Reading an Interface Around an Exposed Phenylalanine: Worked Problems on a Fungal Lectin

The target is the fucose-specific lectin from the mushroom Mycena sanguinolenta, or possibly one domain of it. The site poses a mixed chemical problem. A loop holds out Phe99, a large greasy ring that is best covered by other nonpolar groups. Close by, on the strands, sit Glu80 and Arg82, which carry opposite charges, and around them run stretches of backbone that can hydrogen bond. A binder has to bury the ring without leaving the polar groups unsatisfied. The structures and outcomes here are all computed, none measured, so they are not experimental evidence of binding.

Target sequence: MAAVLSSTYLGAGAAGIQLDNGDTRIYYQDADGAIYQIGGMGSPVSGTKYSPGLKALLVPADKVRVNTPLAVTAWGGFNEIRLYYIDRNNQIHELCYGFAGNFVPGALDNMNYKAAPNSGLLYAFSTPQGGRVGFQSADAPGVITEAQILQGGSWSTAKLA

The binder is an 87-residue minibinder, and this is the first working design: MKELAKKLVKKLKEKGYSKEEIKESLKKALEAYNKHGLKFVKKVDEETKKFLIALYSAMSQEGVFEGEPEKNLAKILEEMIKVLEEE

This is the structural model for those sequences.
């Protein structure tokens, strides 16, 4: 198998979710810098059998920062997925997946939130009531910045401790 | 619900859809959804599928975080049709 990850730059990002029934989605930055989804069925103890039909290119390499962190959250099983990554301008991006069957950019992209250069800090949580995305911001890199949105509202930020 | 429906109609018009195009696509989508449930996107023509991608994009821009949006989808489609009929 040809190399999927870079052997020359370490710290390529990945994030994954497995449901209680073993259904699995993994998101990773490949050797060229693009973000892919892979998925399949597995168990918590025996690993995932990947399905070729769940492999998808999500973000071309020229749109993604080298060594982006990745954060993913889902709800309603995989009815809704949110994926977060950092672009070449250090902007935090959001991809949304739902009933239409395609990932589309989310409202977070309109906020132009910037991570500190080379920061690997990125986490995300979502519920039916809203979402939160944590990152290390360019303007206050000594603290965690959390972008927050309530269902139906607009993104805003707060600094954690 | 009515306020969300108004915002979604507005965003679709901003994307270049006419009132008539939105109404037609919503009716086709609602019919397919009522008949096929969650798999309805596979049962509509390519024009309606493109519309549904645009609709989901609009919903994402409005910060929709419904845990089971498919349970509310028919209601949203119906409200959007009502909004257009009241114009």
């Amino acid at each position: 198998m040809a190399a999927v990850l870079s052997s020359t730059y370490l710290g390529a990002g990945a994030a994954g979710i497995q449901l209680d029934n073993g259904d699995t989605r993994i998101y990773y930055q490949d050797a060229d810098g693009a973000i892919y989804q892979i998925g399949g069925m597995g168990s918590p103890v025996s690993g995932t059998k990947y399905s070729p039909g769940l492999k998808a290119l999500l973000v071309p390499a020229d749109k993604v920062r080298v060594n982006t962190p990745l954060a993913v959250t889902a709800w309603g099983g995989f009815n809704e997925i949110r994926l977060y990554y950092i672009d070449r301008n250090n902007q935090i991006h959001e991809l949304c997946y739902g009933f239409a069957g395609n990932f589309v950019p989310g409202a977070l992209d309109n906020m132009n939130y910037k991570a500190a250069p080379n920061s690997g800090l990125l986490y995300a949580f979502s519920t039916p009531q809203g979402g939160r995305v944590g990152f290390q911001s360019a303007d206050a890199p000594g603290v965690i910045t959390e972008a927050q949105i309530l269902q139906g509202g607009s993104w805003s930020t707060a600094k954690l401790a | 619900m009515k306020e969300l429906a108004k915002k979604l109609v507005k965003k679709l018009k901003e994307k270049g859809y006419s009132k008539e195009e939105i109404k037609e696509s919503l009716k086709k989508a609602l019919e397919a959804y009522n008949k096929h449930g969650l798999k309805f996107v596979k049962k509509v023509d390519e024009e309606t599928k493109k519309f549904l991608i645009a609709l989901y994009s609009a919903m994402s821009q409005e910060g929709v975080f419904e845990g089971e949006p498919e349970k509310n989808l028919a209601k949203i489609l119906e409200e959007m049709i009502k909004v257009l009929e009241e114009e």

In its modelled complex, Phe40, Leu52, Leu55, Met59 and Leu73 of the binder all pack against the target's Phe99. Tyr56, on the third helix, hydrogen bonds to Glu80 and Arg82, and Phe65, on the loop after that helix, lies among Trp75, Ile149 and Gln151. Each mutant below is compared with the working design of its moment.

Q: The first mutant puts isoleucine in place of Leu52 and phenylalanine in place of Ile53, neighbors on the third helix. Leu52 packs against the target's Phe99 and Ile53 against its Asn102. How does the pair fare?

A: It comes out far behind in the prediction, and the working design stands. The model finds no placement it trusts, so there are no new contacts to read. Phenylalanine is bulkier than isoleucine and may not fit at position 53, but the pair cannot be separated.

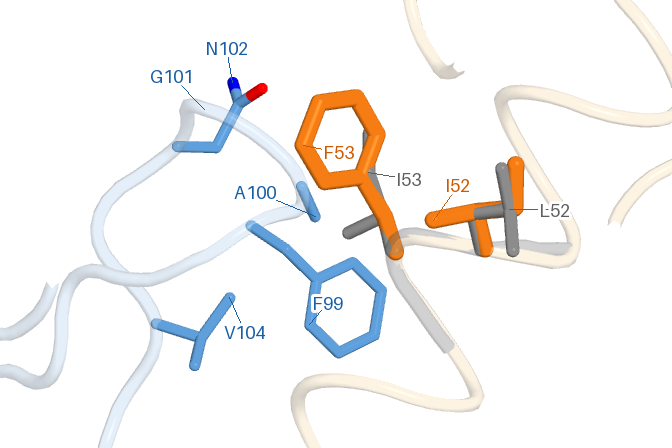
Close-up of isoleucine in place of Leu52 and phenylalanine in place of Ile53, laid onto the earlier design's pose, with the old side chains gray, the new ones orange and target residues including Phe99, Ala100 and Asn102 blue. In every panel, a dashed line is a polar contact in that particular model; some don't hold up in repeat predictions, and the text doesn't count them.

Q: Three mutations on the third helix come together: phenylalanine in place of Leu52, aspartate in place of Ser60 and phenylalanine in place of Gln61. Leu52 covers Phe99 and Ser60 rests on Cys96. The Gln61 side chain hydrogen bonds to the backbone of Pro105 and Gly106 and to Asn110, and packs on Ala107. What follows?

A: Predicted binding is greatly reduced, and the working design is kept. Again no reliable pose emerges. One likely factor is that phenylalanine cannot make the hydrogen bonds of Gln61, though the other two mutations may share the blame.

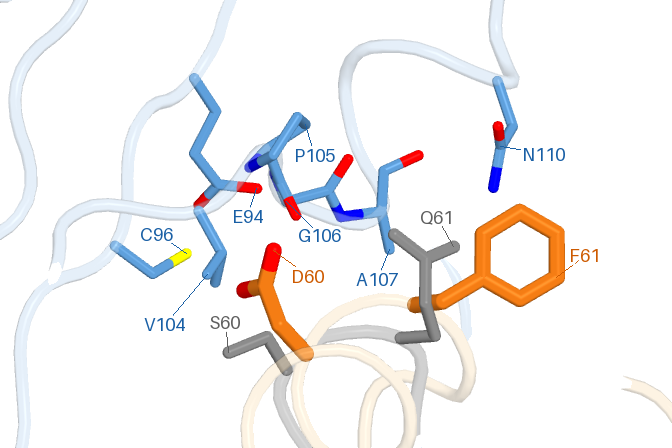
Close-up of phenylalanine in place of Gln61 and aspartate in place of Ser60, laid onto the earlier design's pose, with target residues including Cys96, Pro105, Gly106 and Asn110.

Q: Now alanine stands in place of Leu55, on the third helix, and histidine in place of Leu73, on the fourth. Both leucines pack on the target's Phe99. What does the prediction say?

A: The mutant is predicted to be strongly deleterious, so nothing is carried forward. The model cannot place it with confidence. Both mutations remove nonpolar surface that faced Phe99, which probably matters, but their shares are unknown.

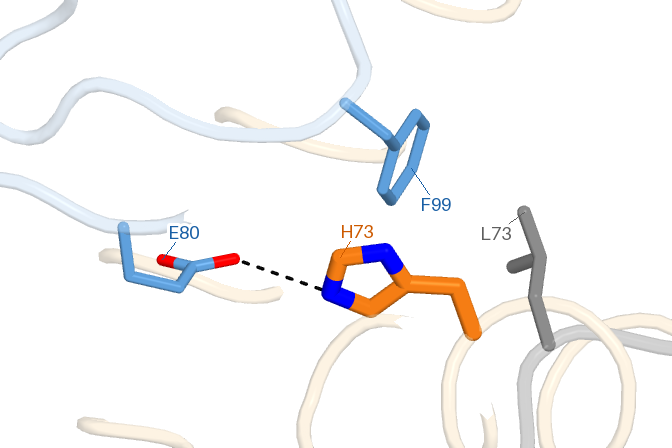
Close-up of histidine in place of Leu73, with the target's Glu80 and Phe99.

Q: Next, valine replaces Ile53 and glutamine replaces Glu62, both on the third helix. Ile53 packs on Asn102, while Glu62 has only slight contact with Gly152 and Gly153. Does either change register?

A: Predicted binding is unchanged, and the working design stays as it was. Val53 grazes Ala100, Asn102 and Val104, and Gln62 touches only Gly153. Elsewhere, Ser60 gains a backbone-to-backbone hydrogen bond with Ala107, while Phe65 loses its packing on Ser126 and Gly131. Valine is nonpolar like isoleucine and only slightly smaller, which may be why the swap is tolerated.

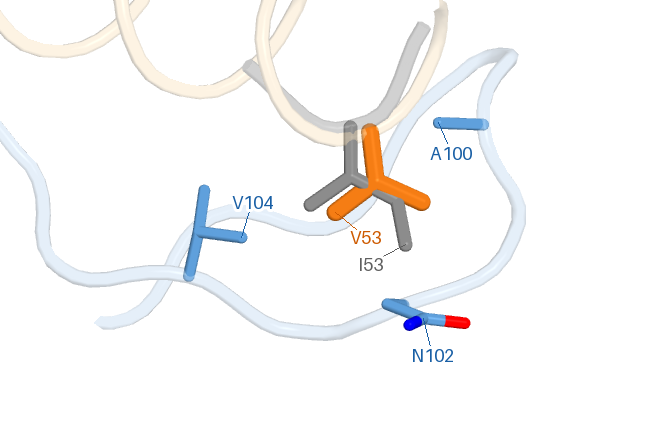
Close-up of valine in place of Ile53, with the target's Ala100, Asn102 and Val104.

Q: A single mutation follows: alanine in place of Ser60, on the third helix. The serine packs on Cys96, and no hydrogen bond from its side chain to the target is seen. What does losing the hydroxyl do?

A: The mutant comes out ahead in the prediction and becomes the working design. Ala60 still packs on Cys96. Val41 now reaches Phe99, while Pro69 loses its packing on Glu80 and Glu70 its hydrogen bond to Asn79. A plausible reason is that the hydroxyl was being buried without a partner on the target.

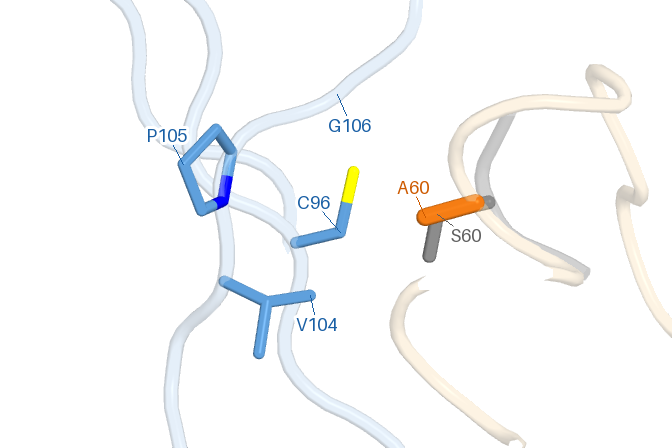
Close-up of alanine in place of Ser60, with the target's Cys96, Val104, Pro105 and Gly106.

Q: With Ala60 in place, aspartate replaces Leu52 and glutamate replaces Met59. Both old residues sit on the third helix and pack on Phe99. How does the site take two acids?

A: Predicted binding falls a long way, and the working design remains. No dependable pose is found. The likely reason is that negatively charged side chains are poor company for a nonpolar ring, although the two mutations are not tested apart.

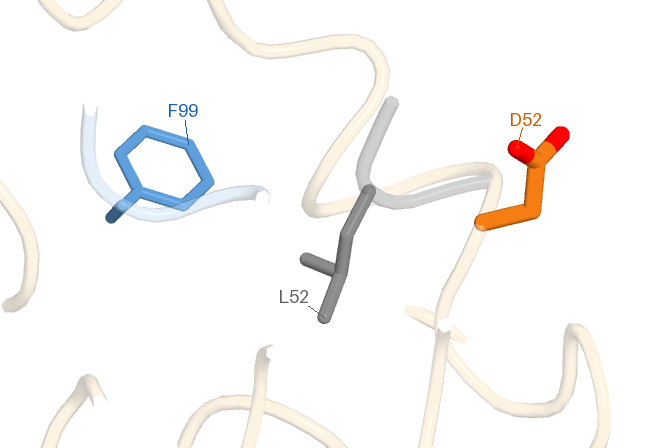
Close-up of aspartate in place of Leu52, laid onto the earlier design's pose, with the target's Phe99.

Q: Tryptophan in place of Gln61 is the only mutation this time. The glutamine side chain hydrogen bonds to the backbone of Pro105 and Gly106 and to Asn110. Can a large aromatic ring stand in for it?

A: This mutation alone is predicted to be strongly deleterious, and it is not kept. The model settles on no trustworthy arrangement. Tryptophan is much larger than glutamine and cannot reproduce its amide's hydrogen bonding, which probably explains the loss.

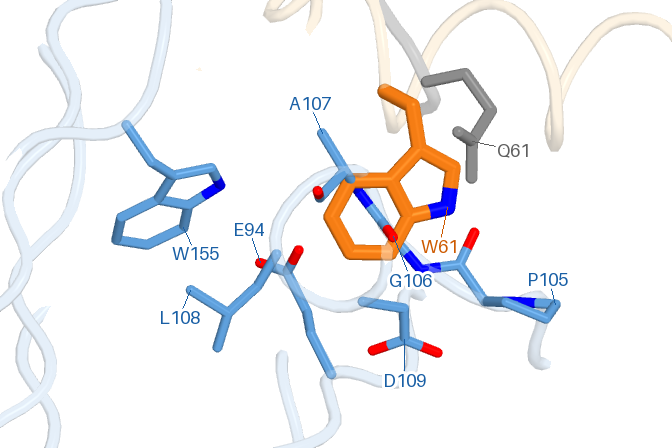
Close-up of tryptophan in place of Gln61, laid onto the earlier design's pose, with target residues including Pro105, Gly106, Ala107 and Trp155.

Q: Three loop residues change at once: arginine in place of Phe40, valine in place of Gly63 and tryptophan in place of Gly67. Phe40 packs on Phe99, Gly63 pairs backbone to backbone with Gly152, and Gly67 makes slight contact with Pro128. Where does the balance fall?

A: The prediction puts this mutant level with the working design, which is retained. Arg40 has no lasting contact with the target. Val63 keeps the pairing with Gly152 and adds packing on Ile149, and Trp67 only brushes Trp75. Ile53 gains Ala100, but Val41 loses Phe99, Phe65 loses Gly131, and Val64 loses its backbone hydrogen bond to Arg82. Gains and losses may simply cancel.

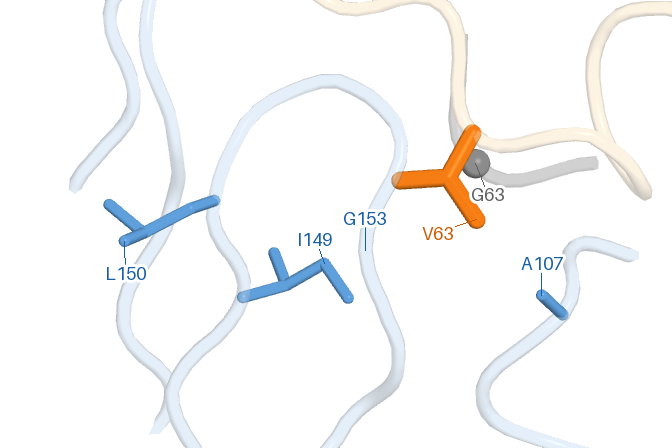
Close-up of valine in place of Gly63, with the target's Ala107, Ile149, Leu150 and Gly153.

Q: Tyrosine now replaces both Ser57, on the third helix, and Phe65, on the loop after it. Ser57 packs on Val104. Phe65 packs on Trp75, Pro128, Gly130, Gly131, Ile149 and Gln151, and its backbone hydrogen bonds to Gln151. What do two added phenols bring?

A: The pair is predicted to be neutral, so neither is carried forward. Tyr57 packs on Val104 and Pro105. Tyr65 keeps most of its packing and gains a hydrogen bond to Glu94, but leaves Pro128. The backbone of Glu66 switches its hydrogen bond from Trp75 to Gln151, Val64 loses its own to Arg82, and Pro69 packs on Glu80. Tyrosine keeps the aromatic ring, which probably explains why position 65 accepts it.

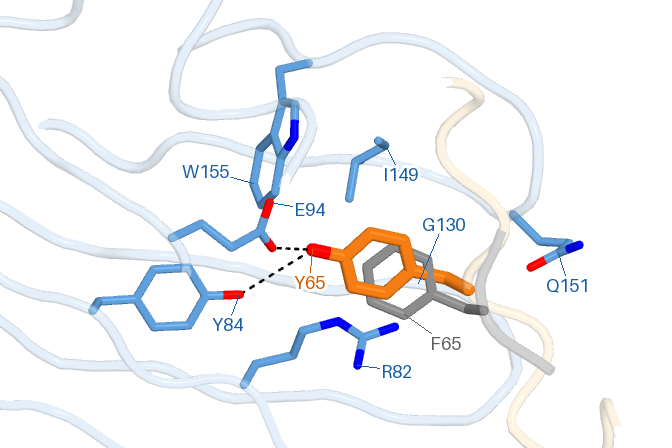
Close-up of tyrosine in place of Phe65, with target residues including Arg82, Glu94, Ile149 and Gln151.

Q: Serine in place of Phe40, phenylalanine in place of Tyr56 and valine in place of Met59 arrive together. Phe40 and Met59 pack on Phe99. Tyr56 hydrogen bonds to Glu80, Arg82 and the backbone of Tyr97, and packs on a wide patch from Glu80 to Val104. What is the cost or benefit?

A: The mutant lands far behind in the prediction, and the working design holds. Phe56 keeps most of the packing but loses the contact with Glu80 and every hydrogen bond. Ser40 has no steady contact, and Val59 only skims Phe99. Val41 and Leu52 also lose Phe99, and Gly63 its pairing with Gly152. The missing hydroxyl at position 56 is a likely contributor, though not an isolated one.

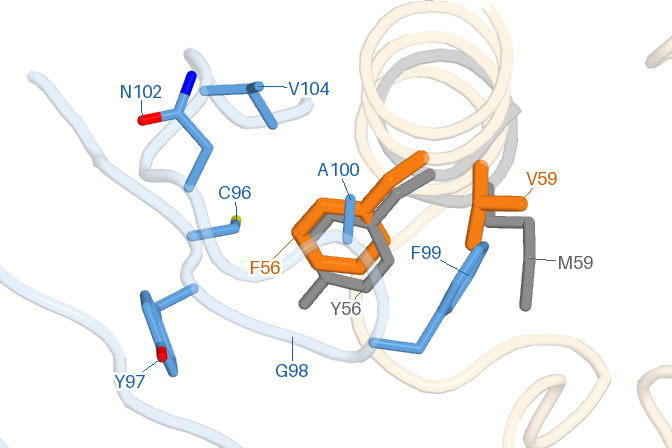
Close-up of phenylalanine in place of Tyr56 and valine in place of Met59, with target residues including Cys96, Tyr97, Phe99 and Val104.

Q: Methionine replaces Leu52 and serine replaces Phe65. Leu52 covers Phe99, and Phe65 fills the area around Trp75, Pro128, Ile149 and Gln151. Will the complex tolerate both?

A: Predicted binding is much reduced, and the mutant is dropped. The model offers no pose worth interpreting. Serine is small and polar, so it probably cannot replace the packing of an aromatic ring at position 65. What methionine contributes is unclear.

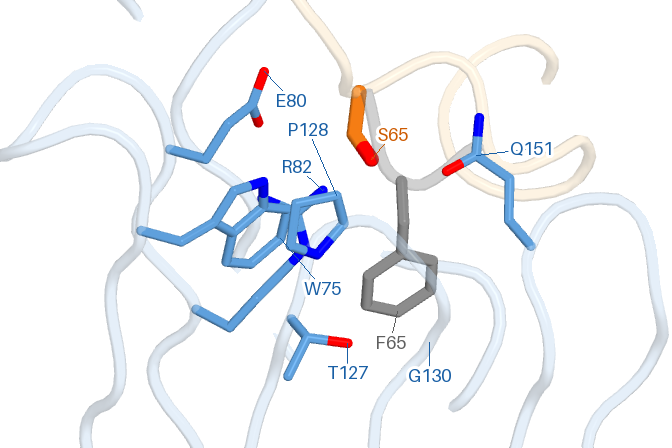
Close-up of serine in place of Phe65, with target residues including Trp75, Arg82, Pro128 and Gln151.

Q: Two loop mutations come next, isoleucine in place of Val41 and leucine in place of Glu66. Val41 packs on Phe99 and Ala100. Glu66 touches the target through its backbone, which hydrogen bonds to Trp75. What does a greasier pair do?

A: It is predicted to be beneficial, and both mutations enter the working design. Leu66 keeps the backbone hydrogen bond and now packs on Phe99, while Ile41 keeps only Ala100. Pro69 gains packing on Asn79. The extra nonpolar cover from Leu66 is a reasonable explanation, but the pair is not separated.

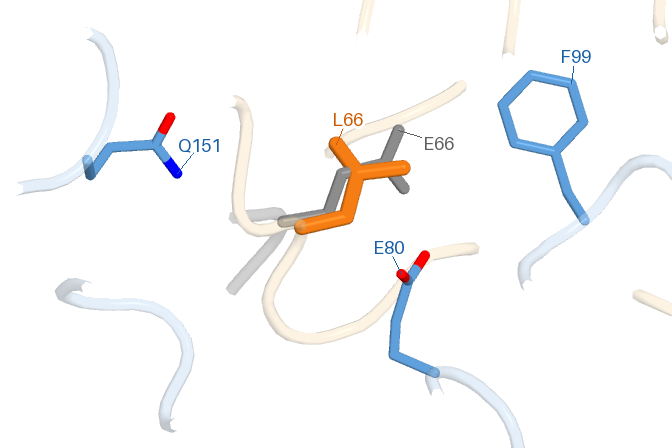
Close-up of leucine in place of Glu66, with the target's Glu80, Phe99 and Gln151.

Q: Asparagine in place of Gln61, alanine in place of Glu62 and serine in place of Gly63 alter three consecutive residues. Gln61 still hydrogen bonds to Asn110 and to the backbone of Pro105 and Gly106, Glu62 is only lightly involved, and Gly63 pairs with the backbone of Gly152. Is the shorter amide enough?

A: The mutant comes out behind in the prediction, and the working design is unchanged. Asn61 makes only slight contact with Ala107 and Asn110, Ala62 has none that lasts, and Ser63 keeps its pairing. Phe65 loses Pro128 and Gly131, and the backbone hydrogen bond to Trp75 passes from Leu66 to Gly67. Tyr56 gains Ala100. Asparagine's side chain is shorter, which may put the old hydrogen bonds out of reach.

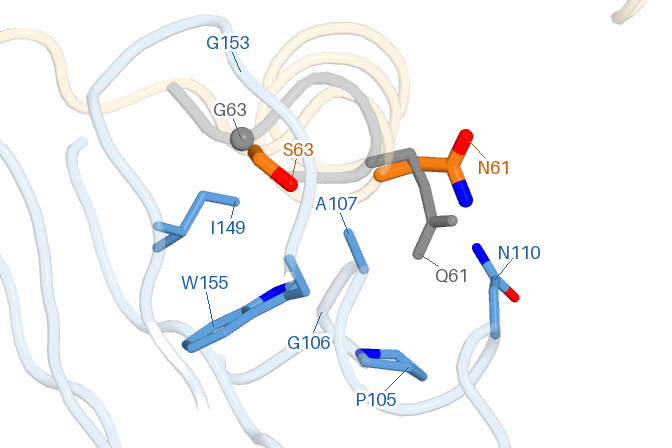
Close-up of asparagine in place of Gln61 and serine in place of Gly63, with target residues including Pro105, Gly106, Asn110 and Ile149.

Q: Tryptophan goes in place of Phe40, valine in place of Ile41 and alanine in place of Leu52. Phe40 and Leu52 pack on Phe99, and Ile41 on Ala100. How does this rearranged cover perform?

A: Predicted binding is improved, and all three mutations are carried forward. Trp40, Val41 and Ala52 all pack on Phe99, and Tyr56 gains Ala100. Against that, Ile53 loses Asn102, Ser57 loses Val104 and Pro69 loses Asn79. The contacts alone do not clearly explain the gain, nor show which mutation earns it.

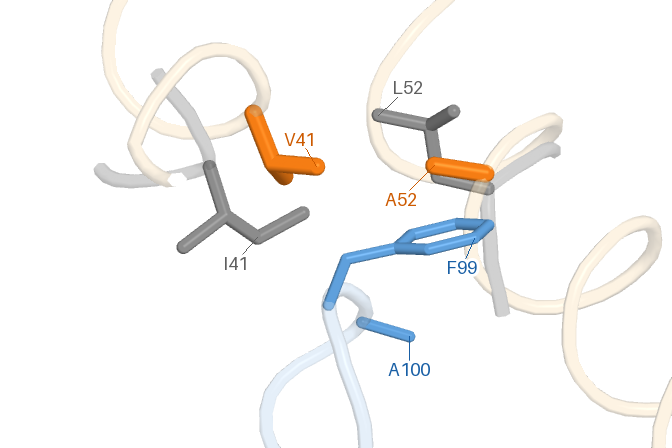
Close-up of alanine in place of Leu52 and valine in place of Ile41, with the target's Phe99 and Ala100.

Q: Leucine in place of Ala52 comes with arginine in place of both Ala60 and Leu66. Ala52 packs on Phe99. Ala60 packs on Cys96 and pairs backbone to backbone with Ala107. Leu66 packs on Glu80 and Phe99, and its backbone hydrogen bonds to Trp75. What happens?

A: The mutant is predicted to be highly deleterious, and the working design stays. Leu52 still covers Phe99, and Arg66 even gains a hydrogen bond to Ser126 and packing on Trp75, Gly130 and Gln151. Yet both arginines sit close to the target's Arg82, and repulsion between like charges is the likely problem. Val41 also loses Phe99, Gln61 its hydrogen bond to the backbone of Gly106, and Val64 its own to Arg82.

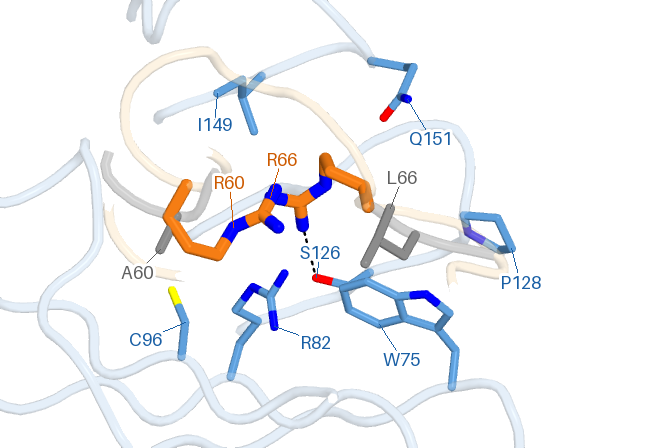
Close-up of arginine in place of Leu66 and of Ala60, with target residues including Trp75, Arg82, Cys96 and Ser126.

Q: Arginine again replaces Ala60, this time with lysine in place of Leu66 and Ala52 left alone. The old contacts are those just described. Does this combination behave differently?

A: It too falls far behind in the prediction, and neither mutation is kept. Arg60 packs on Cys96 but again lies near Arg82, while Lys66 merely grazes Trp75, Pro128 and Gln151. Ala52 loses Phe99, and Gln61 loses its hydrogen bonds to the backbone of Pro105 and Gly106. Ile53 and Ser57 do gain Asn102 and Val104. Like charge at position 60 is again a probable cause.

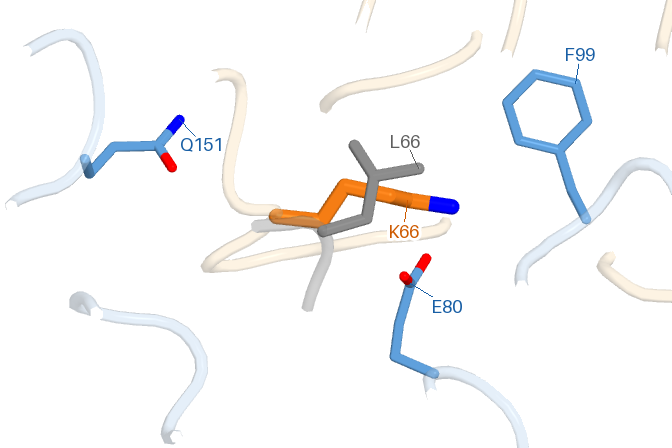
Close-up of lysine in place of Leu66, with the target's Glu80, Phe99 and Gln151.

The best design overall is therefore the one with tryptophan in place of Phe40, alanine in place of Leu52, alanine in place of Ser60 and leucine in place of Glu66; position 41 is back to its original valine. It is predicted to bind far better than the starting design: MKELAKKLVKKLKEKGYSKEEIKESLKKALEAYNKHGLKWVKKVDEETKKFAIALYSAMAQEGVFLGEPEKNLAKILEEMIKVLEEE

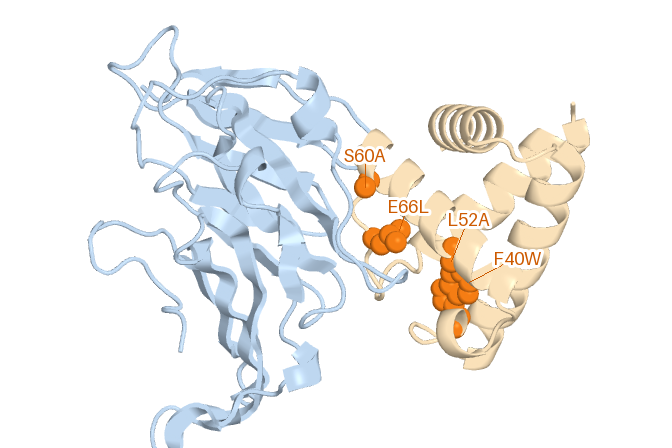
The whole final complex, with the target pale blue, the binder pale orange and the side chains that differ from the start shown as orange spheres.

What does this target want from a binder? The predictions favor a nonpolar cover over the target's Phe99, shared in the final model by Trp40, Val41, Ala52, Leu55, Met59, Leu66 and Leu73. Acids at 52 and 59 fail together, as do alanine at 55 and histidine at 73. Position 52 works as leucine or alanine, while isoleucine, phenylalanine and methionine appear there only in failing combinations. Position 40 is less clear, since arginine is tolerated in one mixed mutant.

Beside that cover, Tyr56 should probably stay, for its hydrogen bonds to Glu80 and Arg82 as well as its packing. Position 61 calls for glutamine: tryptophan fails there on its own, and phenylalanine and asparagine fail in company. Position 60 favors a small, uncharged residue. Alanine helps there by itself, whereas aspartate and arginine occur only in mutants that fall far behind. Position 65 favors an aromatic ring, either phenylalanine or tyrosine, and position 66 seems to prefer leucine to a charged side chain. The main things to avoid are charge against Phe99, added positive charge near Arg82, and the loss of side chains that hydrogen bond to the target. Where mutations were only tried together, these remain leads to test one at a time.